Mutations of a minibinder designed against chorismate mutase

The target was chorismate mutase from Actinomycetes.

Target sequence: MNATVDGDRPQAEQTSPEQAAATIDDFRGEIDHLDAEILRLIKRRAEISRQIGQARMAAGGPRIVYNREMDVLARYRELGPEGRELAMILLRLGRGRLGH

Starting binder sequence: SPYELEISPEDFSRVKKNLRILISNMKPDDAKYKSKILAKVKTGDQLLVAADSVETIIIEDGNMSPENAKAIAEARAILSRAMRESIIKAAAAQ

A model of the two together, with the target as the first chain:
């Protein structure tokens, strides 16, 4: 009794649902790790930014340094218009406006 | 620059007017610094950063009078629309 259904198909067209699901699970694992690191880095950035602001105010300086914020915005321009929005969110978090 | 935020001269002037209202309601040292920055603002990205930092000062000082709330809302509506239009333009250019 011979199974003859598979002889001529290209390998790429034979990806099984199980192989696709395993690939997706692997990428989700990588994404979950990346998200954990991104969140940690954002929290650290916000903490450092708040400490810098507090130190600057204690020394009689401005609460928010405009030229520094323009420098940050410039770094994210390579991500296009969404990069501008991301930079503005990061700046707001660093000023301590994140509610809780 | 192809990434610069585009704002019409009319809208630019309207945002600056609202920022002057907010600055006039700040503590003297903050008002002096923000006034110097606002006088130098010439681009959309500069206006965006200036507006956001002015709003932050008002909120942190607990200075959310009806006048300040209106000025913040008007400036934010203009800038948010400009940012949205920038995304739409980028997508249409693909």

All structures and mutational effects were predicted by computation, and none was measured experimentally.

1. Relative to the starting design, the first reference, the I37M/A50K mutant reduced predicted binding. M37 packed against target Y66 as isoleucine had, and K50 pressed on the same tyrosine, which alanine had only grazed. Binder Y33 and Q46 both lost their hydrogen bonds with Y66, suggesting that added bulk disturbed the fit there.

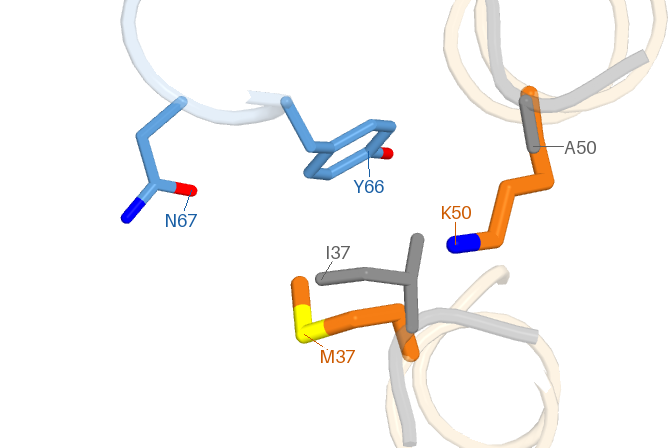
I37M and A50K beside target Y66 and N67, with old side chains in gray, new ones in orange and target residues in blue. Here and below, any dashes link polar atoms that lie close in one sampled model; the discussion ignores those that don't recur across predictions.

2. For L5V/E55D, the prediction was, in short, far worse. In the reference, binder loop residue L5 lay against target R84, and E55 on helix 3 formed a salt bridge with target R97. Both replacements were shorter, but the mutant could not be placed reliably on the target, so the cause remained unresolved.

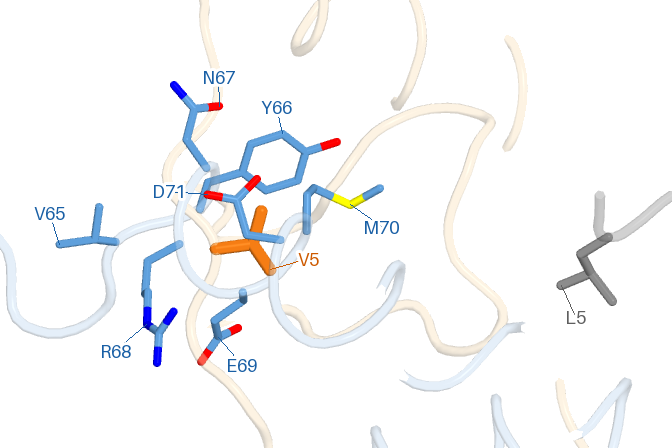
L5V overlaid on the reference pose, with target residues V65 to D71.

3. Under D30Y/A90M, computed affinity went down. M90 kept alanine's contact with target P81, whereas Y30 gave up the aspartate's salt bridge and scarcely reached target R63. Binder I57 and D61 also lost hold of R63, so loosening around this arginine was the likelier explanation.

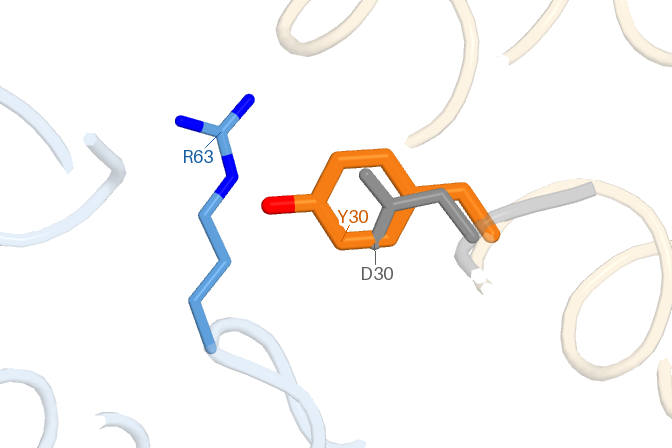
D30Y beside target R63.

4. Benchmarked against the reference, V41L/S86D ranked about equally for predicted binding. L41 extended from a loop to pack against target Y66, and D86 on helix 4 added a salt bridge to target R84, where the original residues had made only marginal contact. The contacts did not explain the absence of a gain, and neither mutation was kept.

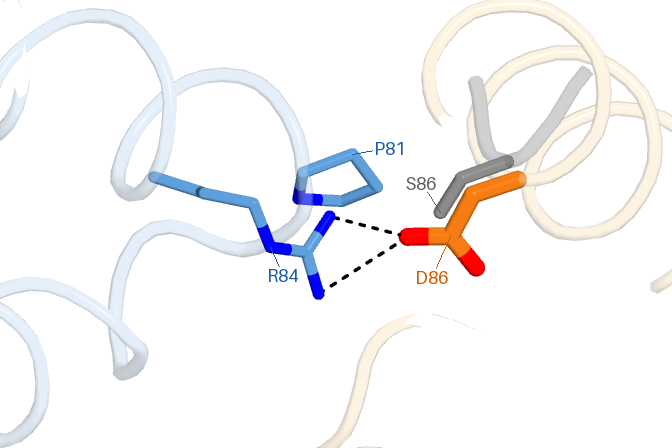
S86D with target P81 and R84.

5. The Y3V/E60L mutant was dropped, as it was predicted to bind far worse. Binder Y3 had rested on target G80, with a backbone hydrogen bond to target R84, and binder E60 had paired with target R63. The mutant had no dependable binding pose. Leucine may have suited the polar surroundings of R63 poorly, but its effect could not be separated from that of Y3V.

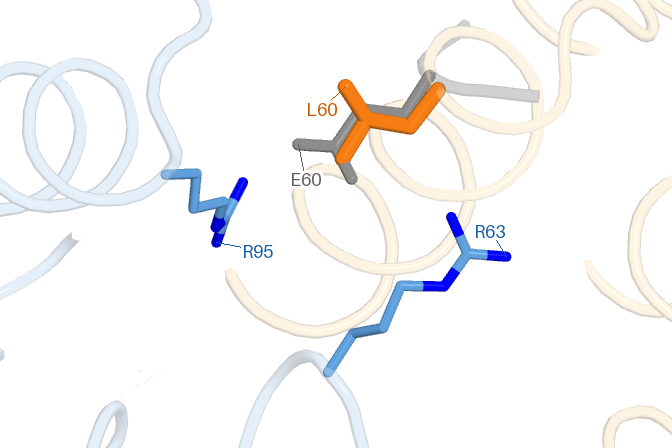
E60L overlaid on the reference pose, with target R63 and R95.

6. Swapping in Q46L and I57D left a far weaker predicted binder. On helix 3, Q46 had packed against target Y66 and M70, and I57 against target R63. Although aspartate could in principle pair with that arginine, no well-defined complex emerged, and either mutation could have been responsible.

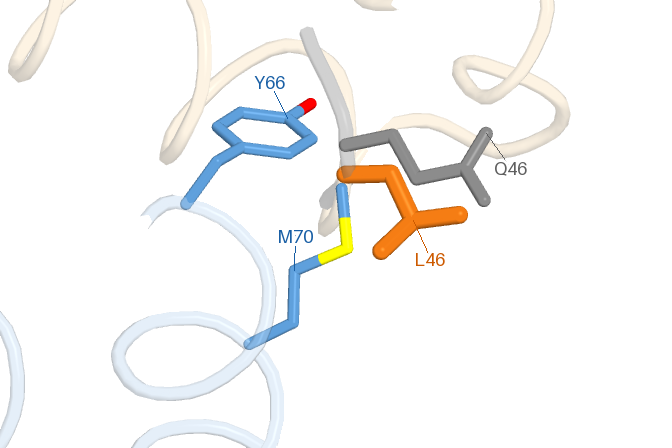
Q46L with target Y66 and M70.

7. L5K alone sharply reduced predicted binding relative to the reference. It replaced the leucine lying against target R84 with a positively charged side chain, and the binder's placement became uncertain. Lost hydrophobic packing and repulsion by the arginine were both plausible causes.

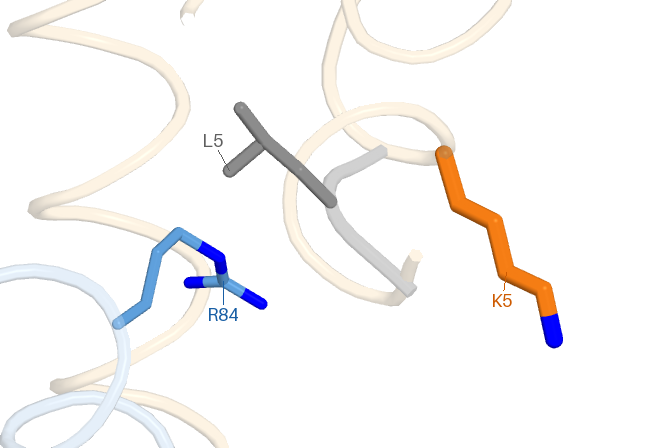
L5K overlaid on the reference pose, with target R84.

8. The computed verdict on L5Y/Q46F was much worse. Aromatic rings replaced the leucine next to target R84 and the glutamine next to target Y66 and M70, and no trustworthy pose resulted. The rings may have fitted these sites poorly, but there were no reliable contacts to confirm it.

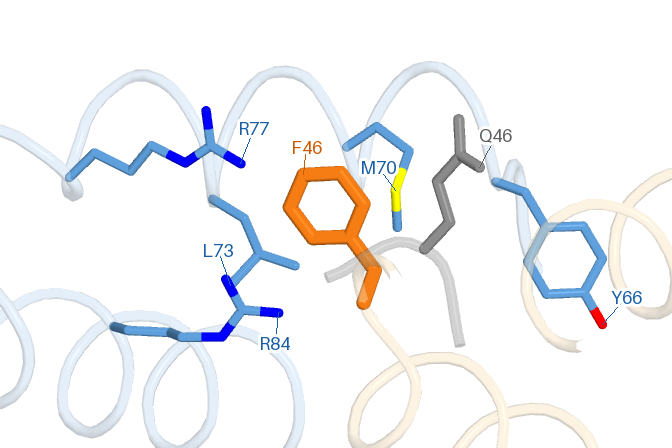
Q46F with target Y66, M70, L73, R77 and R84.

9. With E60Q, predicted affinity went up. Glutamine exchanged the salt bridge to target R63 for a hydrogen bond and added another to the backbone of target R95. Unlike glutamate, an amide can both donate and accept hydrogen bonds, which probably helped it link the two target segments. This mutant became the reference.

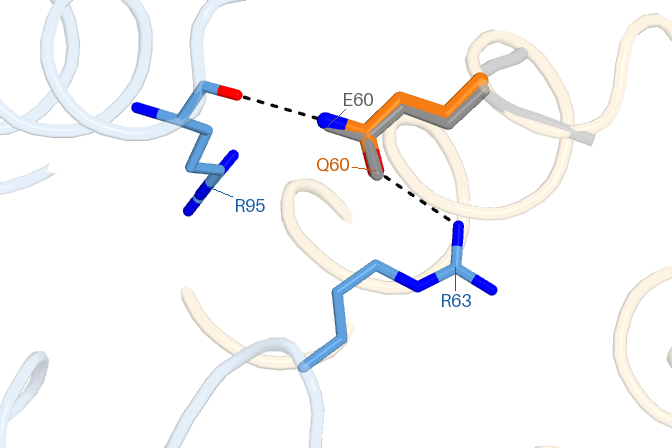
E60Q with target R63 and R95.

10. Compared with the new reference, L48S ranked far lower for predicted binding. L48 on helix 3 had packed against target R84 and M88, whereas serine only brushed M88. Binder S86 also lost a hydrogen bond to R84. The site appeared to need a sizeable nonpolar side chain to cover the methionine and the aliphatic stem of the arginine.

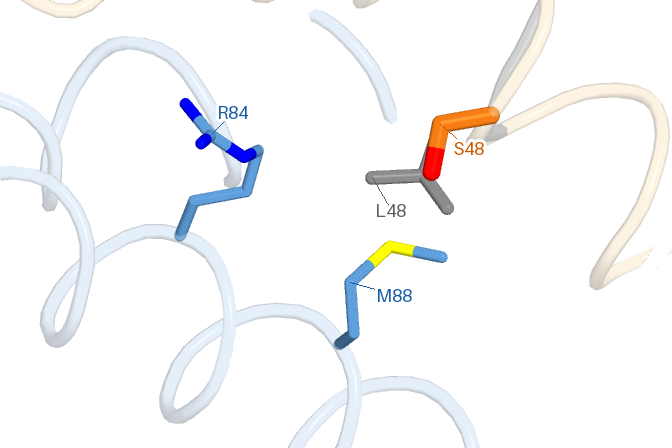
L48S with target R84 and M88.

11. The S53Q/A69R mutant was predicted to bind better and was kept as the reference. Serine had touched only target I64, while the longer Q53 also packed against target Y66 and E69 and hydrogen-bonded to the latter. Binder V49 gained contact with target M88, although binder K27 came near the like-charged target R63. Binder R69 made no stable contact, so S53Q was the more plausible contributor, though it was not tested alone.

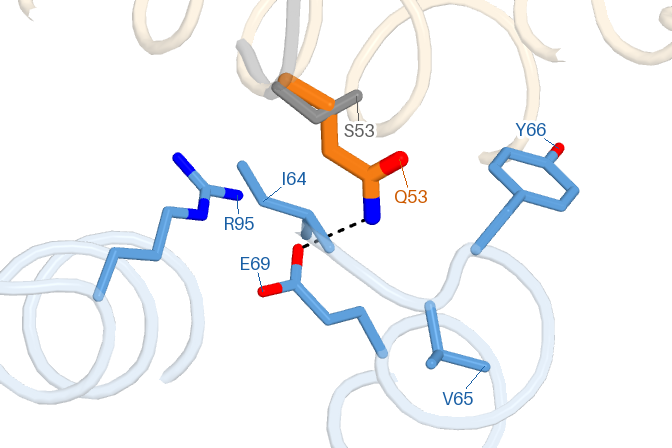
S53Q with target I64, V65, Y66, E69 and R95.

12. Introducing D52Y and Q53F made the design a much weaker binder in the prediction. Y52 spread across target E69, M88, L91, R92 and R95 but lacked the aspartate's salt bridges to the two arginines. F53 kept its packing against target I64 and Y66 and lost the hydrogen bond to target E69, while binder Y33 lost its bond to the Y66 backbone. Broader packing apparently did not offset the disrupted polar contacts.

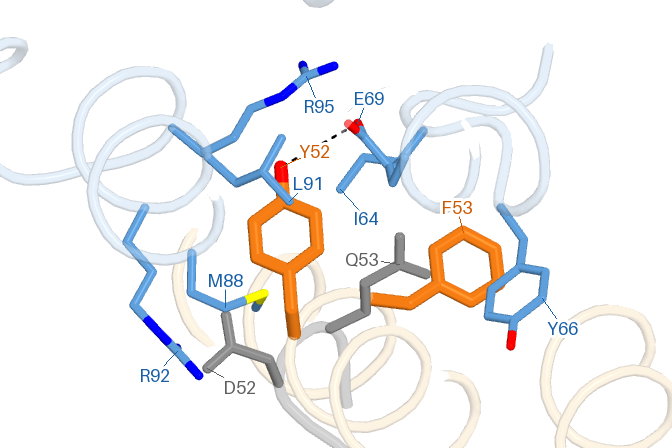
D52Y and Q53F with target I64, Y66, E69, M88, L91, R92 and R95.

13. Y3F did essentially nothing to predicted binding. Phenylalanine preserved the packing against target G80 and P81 and the backbone hydrogen bond to target R84, and it also touched target R77. The tyrosine hydroxyl therefore seemed dispensable, but the reference was left unchanged.

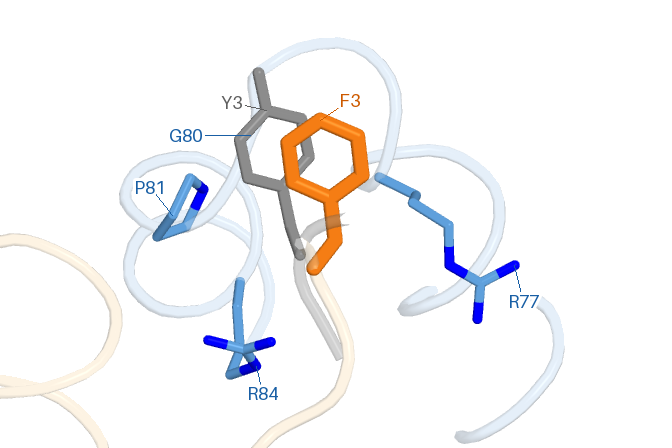
Y3F with target R77, G80, P81 and R84.

14. The prediction for K34Y/D52S was, in a word, better. S52 gave up the salt bridges to target R92 and R95 and the packing against target M88 and R92, but hydrogen-bonded to R95 through both backbone and side chain. Y34, like lysine, hardly reached target I64. Binder Y33 gained a hydrogen bond to the I64 backbone, and binder I57 gained packing against I64. The smaller serine may have let the binder settle closer, though neither mutation was isolated. Both entered the reference.

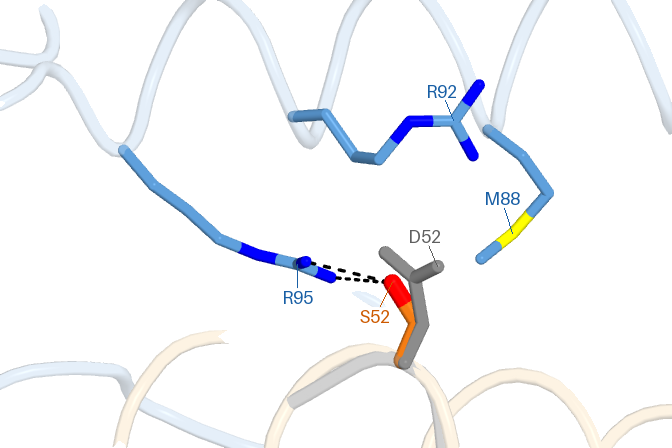
D52S with target M88, R92 and R95.

15. Under Q53F alone, modelled affinity fell steeply. The ring still lay against target I64 and Y66 but could not hydrogen-bond to target E69. Binder Y33 lost its bonds to the I64 and Y66 backbones, and binder Q46 lost its backbone bond to Y66. A new bond from binder Y34 to the I64 backbone did not compensate. Q53 thus seemed to support a wider polar network, and its replacement may explain much of the decline in mutant 12.

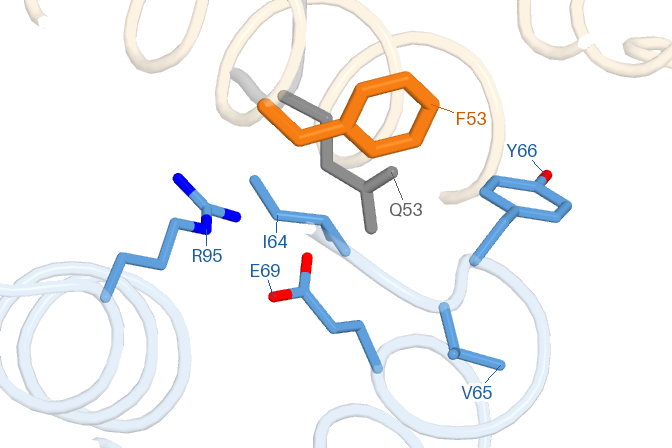
Q53F with target I64, V65, Y66, E69 and R95.

16. Set against the reference, I87A ranked about the same for predicted binding. I87 on helix 4 had contacted target P81 and E82, and alanine retained only P81. The extra packing appeared to matter little, and the mutation was not adopted.

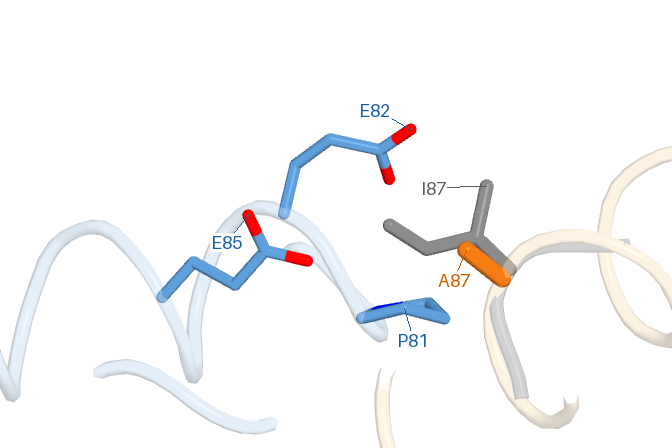
I87A with target P81, E82 and E85.

The best design overall was mutant 14, which carried K34Y, D52S, S53Q, E60Q and A69R. Its interface was modelled with confidence, and it was predicted to bind far better than the starting design.

Final binder sequence: SPYELEISPEDFSRVKKNLRILISNMKPDDAKYYSKILAKVKTGDQLLVAASQVETIIIQDGNMSPENRKAIAEARAILSRAMRESIIKAAAAQ

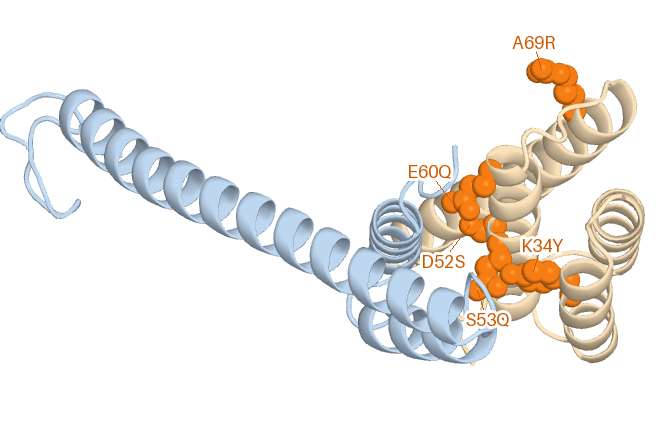
The final complex, with the target in pale blue, the binder in pale orange and side chains that differ from the start as orange spheres.

Overall, the predictions favored an interface carried by binder helix 3, supported by helix 2 and the N-terminal loop. Leucine was preferred at binder position 48, against target R84 and M88, and at position 5, against R84. Glutamine suited position 53, where it reached target E69, and position 60, where it linked target R63 to the backbone around R95 and G96. Position 52 accommodated a small hydrogen-bonding residue and did not require a salt bridge. The best design also kept binder Y33 and Q46 hydrogen-bonded to target Y66, binder D30 and D61 paired with target R63, and binder D45 paired with target R77 and R84.

The predictions disfavored lysine at binder position 5, serine at 48 and phenylalanine at 53. Less certainly, since the evidence came from paired mutations, they also disfavored replacing binder Q46 or D30, or placing leucine at position 60. Extra contacts were not sufficient in themselves, and predicted binding fell whenever the hydrogen bonds to target Y66 were lost.